Target, a YkgJ family cysteine cluster protein from Spirochaetales: METEFYRNGLRFSCVRCSRCCRHEPGYVFLSMDDLKEIARFLGLDISETVDRYCRDVHINGFRRLSLKEKPNFDCIFWENGGCSIYRARPIQCRTYPFWEEYLGDEETWRSLELSCPGVNKGRLYTFEEIEELRRIRREHPPIVL

Starting minibinder, 78 residues: QRYELSERQREAVESLKRVLRRRFGLDDDELADVEEELHRRGPRPPRAVVAALRRRGRRRKLRAFARHFGVDLARVLR

Predicted complex (target, then binder):
Amino acid sequence: METEFYRNGLRFSCVRCSRCCRHEPGYVFLSMDDLKEIARFLGLDISETVDRYCRDVHINGFRRLSLKEKPNFDCIFWENGGCSIYRARPIQCRTYPFWEEYLGDEETWRSLELSCPGVNKGRLYTFEEIEELRRIRREHPPIVL
Amino acid sequence: QRYELSERQREAVESLKRVLRRRFGLDDDELADVEEELHRRGPRPPRAVVAALRRRGRRRKLRAFARHFGVDLARVLR
């Protein structure tokens, strides 16, 4: 714990560069809480939200619910120069870049600077804040279908 | 024309290469291919790694990489 490379915190701020929302095939896996919050934000019931904005994805032996993509691989919610549901972003998007995959070692964390200009810039996230973001993601896993 | 990486991004490429070597066993030729793809297409690590490993037929490394980072191999280079 105290030996984690991020024990003194890490800096990050989203500069809304949109690289995580655009042009790369990817998944935005949804927890049940994410689906409920998106539905609430859009004023739709769960079924309508799934039908219009979600797709089933089979990956790594699991079927999961993900947001749809446009034909150019932009996220379905990338509209008019921004995320149209930014205030209701899924846990995956809201916890980025503080994911287990990137926090396992310092070199993996540093490599994120290649594609995300906000990594190692902006406000300091304390060790405790980072651990809370990891806990939130761990405790609200993607929907498995 | 080639994408020019900032100094900050060039340092990040070195970190990426160390991770790829340590975790996935990429050799010097594979790492050079990854770096070339980053210069050709911009700073998109999943695309660059998949392109480099697919070109060289490195199925096991490719699957290990995709599994670890949740990359959709069928769609990354469509």

The site has two parts. The binder's first helix lies along the target's helical E107 to L114 stretch, with several binder side chains gathered around target L114. Later parts of the binder reach a loop patch formed by target E24, P25, Y27 and F73. All structures and binding effects here are computed, not measured. Each variant is made from the best design so far, called the template, and compared with it.

The first variant is R47S/F69I. Binder R47, in helix 3, rests against target E24, and F69, in helix 4, against target Y102 and T108. Relative to the template, predicted binding is about unchanged. S47 hydrogen bonds to E24 through backbone and side chain, while I69 has no lasting contact. Binder R23 also loses target D105, and binder D72 loses target Y27. Gains and losses may cancel, and neither edit is kept.

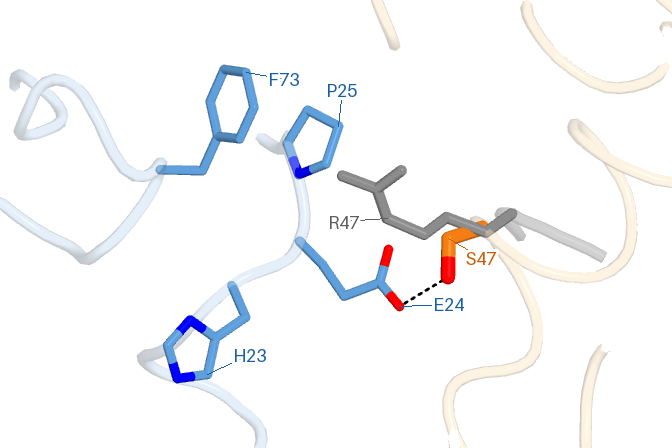
R47S, with the old side chain in gray, the new one in orange, and target H23, E24, P25 and F73 in blue. These views use one predicted model apiece and draw its polar contacts as dashes; the discussion ignores those that don't recur across predictions.

P43K replaces a binder loop proline that touches target L114. Applied to the template, it is predicted to strongly disfavor binding. The variant has no reliable placement on the target, so its contacts can't be read. Proline may both shape this loop and offer a nonpolar surface, jobs that a flexible, charged lysine does poorly.

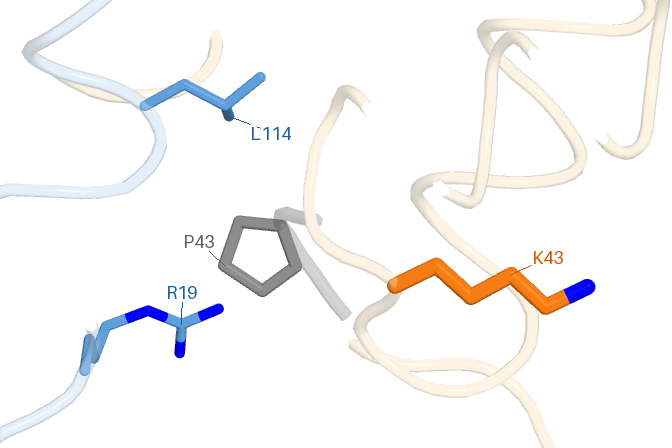
P43K laid onto the template's pose, near target R19 and L114.

R8A shortens a helix 1 arginine that forms a salt bridge with target E113, hydrogen bonds to the backbone of target V119 and lies against target K121. With this edit, the modelled complex seems much more loosely bound. A8 only grazes E113. The lost polar contacts apparently outweigh both relief from the positive K121 and a new salt bridge between binder D72 and target R55.

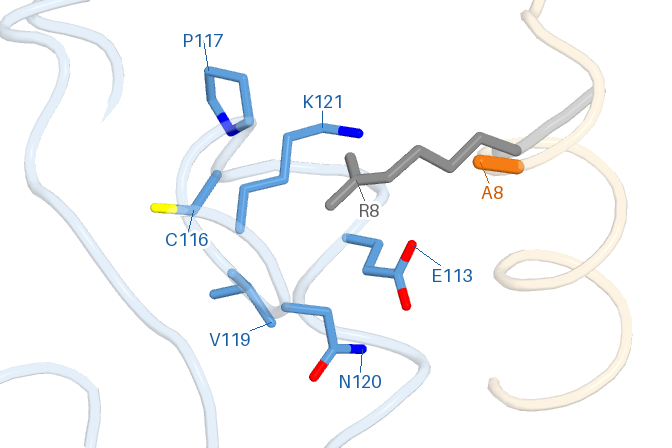
R8A beside target E113, V119 and K121.

L16M changes a helix 1 leucine that sits against target S111. This binder is a far weaker predicted hit than the template. No dependable bound arrangement emerges. Since methionine is also hydrophobic, the position may depend on leucine's particular shape.

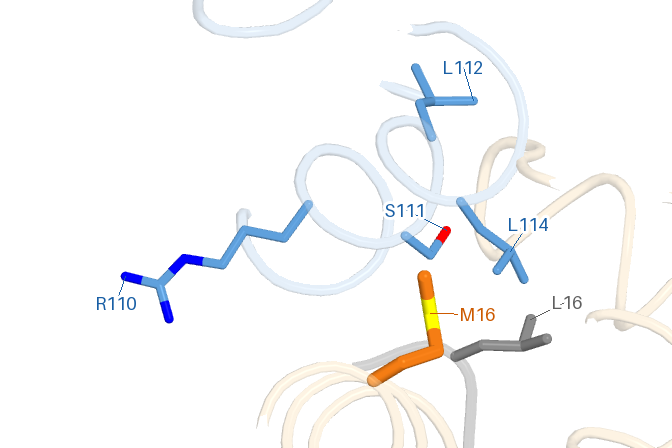
L16M superimposed on the template's pose, with target R110, S111, L112 and L114.

V76I enlarges a helix 5 valine that just brushes target P25. If it is made, the binder is expected to bind about equally well. I76 and binder D72 now both contact P25, with D72 adding a backbone hydrogen bond. However, D72 loses its hydrogen bond to target Y27, and binder R23 its salt bridge to target D105. The trade looks even, and the template keeps valine.

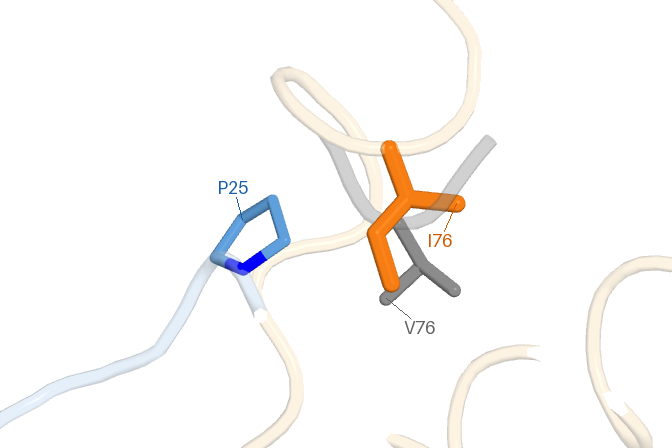
V76I next to target P25.

P45A/F69L alters a helix 3 proline that touches target L114, plus the phenylalanine lying on target Y102 and T108. After these edits, the binder is predicted to bind far more loosely, and its position on the target is uncertain. The earlier tolerance of a variant containing F69I makes P45A the likelier cause, but neither edit is tested alone.

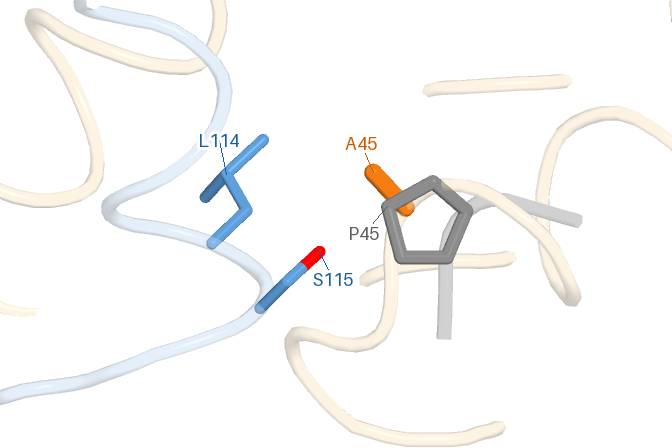
P45A with target L114 and S115.

S15I/L16D changes two neighbors in helix 1. S15 hydrogen bonds to target E107 and nestles against target R110 and S111, while L16 also meets S111. Predicted binding deteriorates sharply, with no trustworthy complex to inspect. Removing a hydroxyl and putting a charge in leucine's place could each hurt, and the pair doesn't separate them.

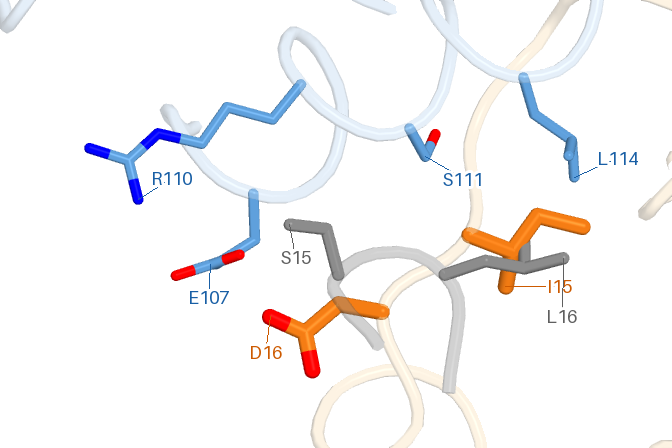
S15I/L16D overlaid on the template's pose, with target E107, R110, S111 and L114.

L5P edits the binder loop before helix 1, where leucine makes no sustained target contact. The edit is computed to disfavor binding. Proline makes none either, but binder Q9 loses target L114 and binder A12 loses target S111, although binder L16 picks up L114. A restricted backbone here may shift how the helix sits.

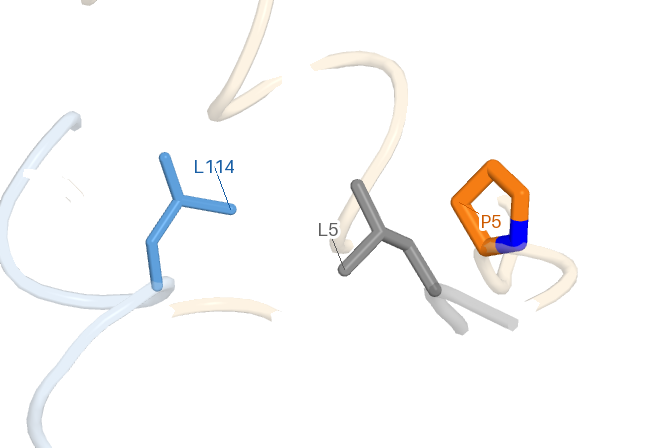
L5P shown with target L114.

R8K/R18E changes two helix 1 arginines: R8, which engages target E113, V119 and K121, and R18, which pairs with target E107. With these edits, the predicted complex seems more loosely bound. K8 retains only the E113 salt bridge, and E18 scarcely reaches E107. Lysine may be unable to reproduce arginine's spread of hydrogen bonds, and glutamate should suit an acidic neighbor poorly, so either could contribute.

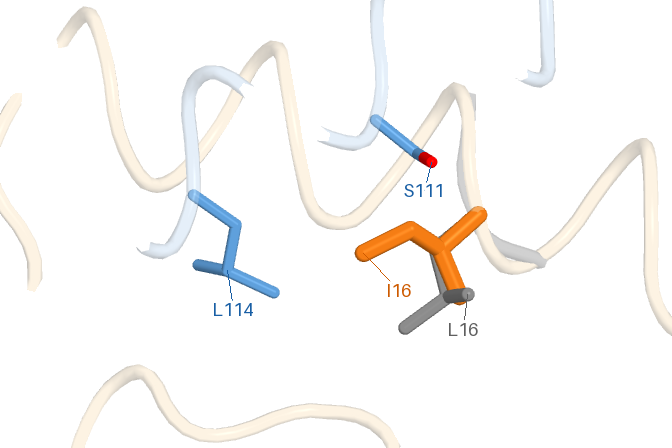
R8K near target E113, V119 and K121.

R8Q/A12S combines another replacement for that arginine with an edit one turn along, where A12 fits against target S111, E113 and L114. The result is a weaker predicted hit than the template. Both new residues hydrogen bond to E113, and S12 still touches L114, but the E113 salt bridge is gone. Binder Q9 also loses its hydrogen bond to L114, and binder S15 some packing. New contacts elsewhere apparently don't compensate.

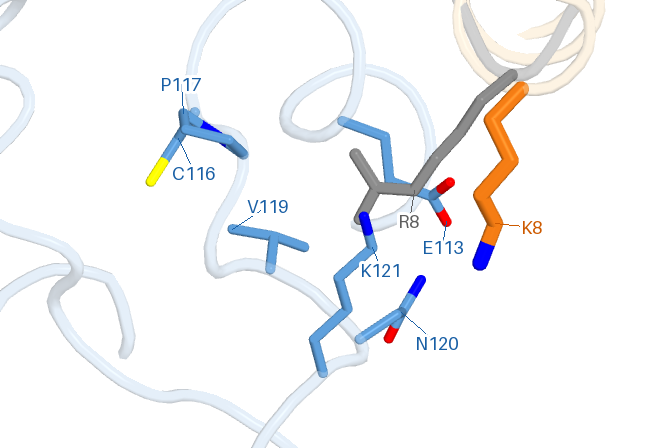
R8K with target E113, C116, P117, V119 and K121.



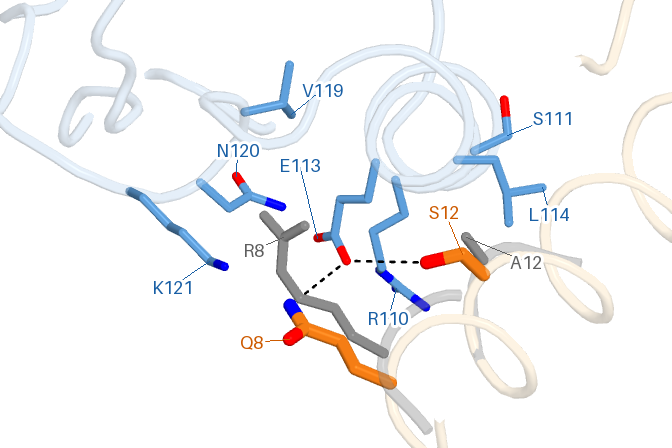
R8Q/A12S with target S111, E113, L114 and V119.

V76K puts a long, charged side chain where binder valine lightly meets target P25. If it is made, the binder is expected to bind much worse. No convincing pose results. Lysine may be too long or too polar for a spot that accepts isoleucine.

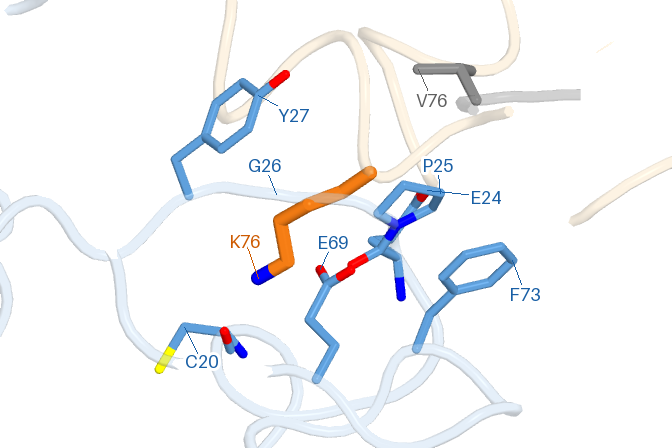
V76K placed on the template's pose, near target P25, Y27, E69 and F73.

R47M, still on the starting sequence, replaces the helix 3 arginine resting on target E24. After this edit, the binder is predicted to bind tighter, and it becomes the template. M47 lies against target P25, whose nonpolar ring plausibly suits methionine. Binder D72 trades its hydrogen bond to target Y27 for a backbone bond to P25 and a salt bridge with target R55. Binder R8 gains a hydrogen bond to the backbone of target C116, while binder R75 leaves P25.

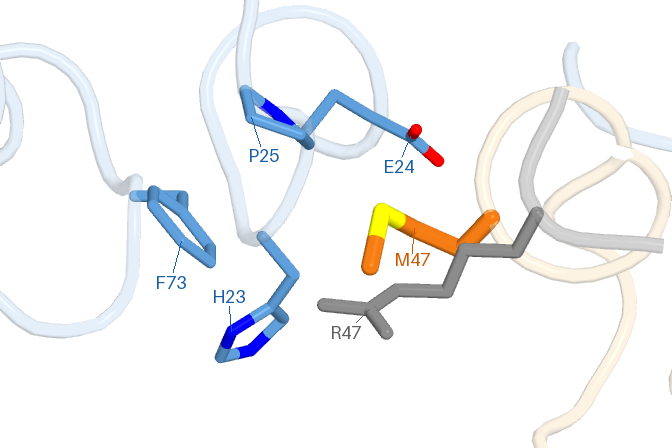
R47M beside target H23, E24, P25 and F73.

Y3W/R44Q changes two binder loop residues. Y3 has no regular partner, while R44 in this template touches target H23 and hydrogen bonds to the backbone of target R22. Predicted binding stays about the same, so neither edit is kept. W3 finds no partner either, and Q44 only skims target R19, E24 and S115, suggesting that the arginine's contacts add little.

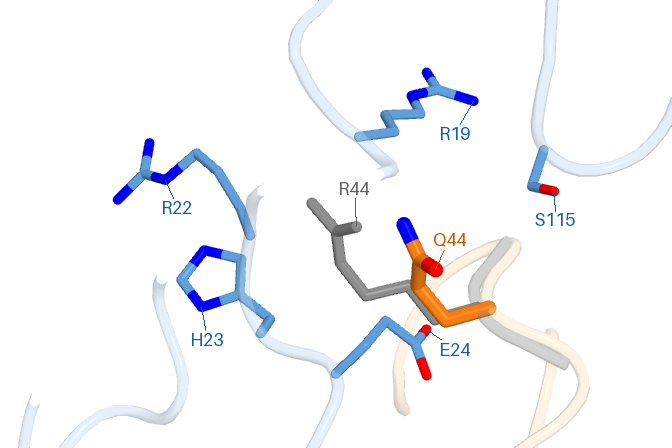
R44Q among target R19, R22, H23, E24 and S115.

Q9V replaces a helix 1 glutamine that both touches target L114 and hydrogen bonds to its backbone. Applied to the template, it is predicted to strongly disfavor binding. V9 keeps the packing but cannot make that bond. Binder R8 also loses its bond to target C116, and binder A12 its contact with target S111. Glutamine probably helps hold the helix in register.

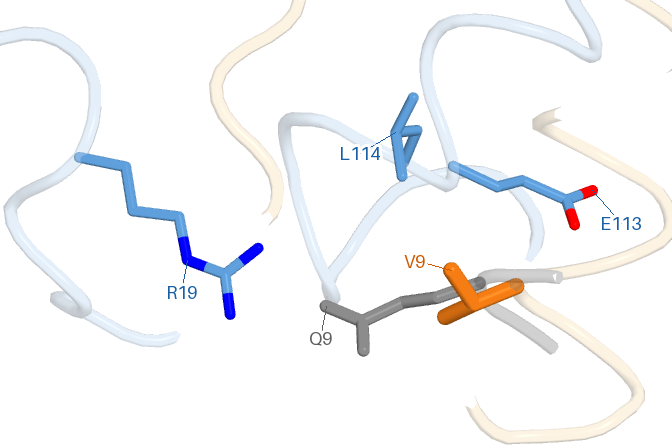
Q9V with target R19, E113 and L114.

R44S/P46M edits the binder loop arginine that contacts target R22 and H23, along with a helix 3 proline lying on target E24. The modelled complex seems more tightly bound, and both edits join the template. S44 makes only glancing contacts, but M46 covers target E24 and P25, and both binder methionines form backbone hydrogen bonds to E24. Binder M47 and V76 also reach target F73. Replacing proline frees a backbone NH, which could explain part of the gain, though P46M is not tested alone.

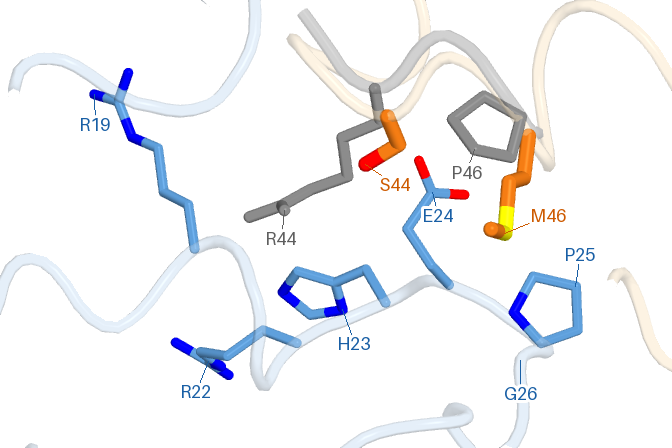
R44S/P46M near target R22, H23, E24 and P25.

R67E/V76A changes a helix 4 arginine that hydrogen bonds to target N60, and the valine now touching target P25 and F73. This binder is a stronger predicted hit, and both edits are kept. E67 hardly meets N60, A76 retains only P25, and binder R75 gains packing against target E69. These contacts don't readily explain the improvement or show which edit supplies it.

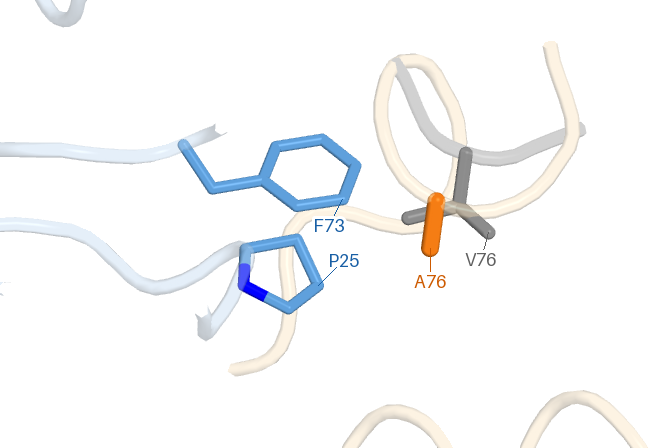
V76A with target P25 and F73.

The best design overall is therefore R44S/P46M/R47M/R67E/V76A, with a confidently modelled interface and far better predicted binding than the start: QRYELSERQREAVESLKRVLRRRFGLDDDELADVEEELHRRGPSPMMAVVAALRRRGRRRKLRAFAEHFGVDLARALR

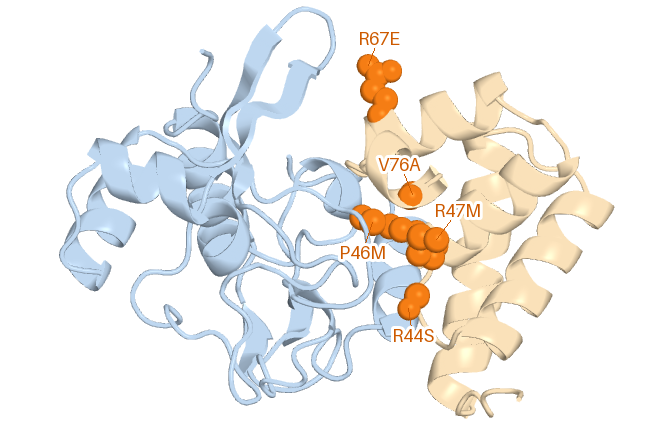
The whole final complex, with the target in pale blue, the binder in pale orange and side chains that differ from the start as orange spheres.

On the target's helical patch, the predictions favor keeping the binder's original residues. Position 8 wants arginine, to pair with target E113 and bond to the backbone beyond it, and position 9 wants glutamine for the backbone of target L114. Leucine is preferred at 16, even over similar hydrophobic residues, and proline at 43. Binder A12, S15, R18 and P45 also look worth keeping, although that evidence comes from paired edits.

The room for predicted improvement lies mainly around target E24, P25 and F73. The favored arrangement has methionines at binder 46 and 47, offering backbone hydrogen bonds to E24 and nonpolar side chains to the two rings, with a modest nonpolar residue at 76. The predictions argue against lysine at 43 or 76, proline at 5, and any edit that gives up helix 1's hydrogen bonds to the target backbone.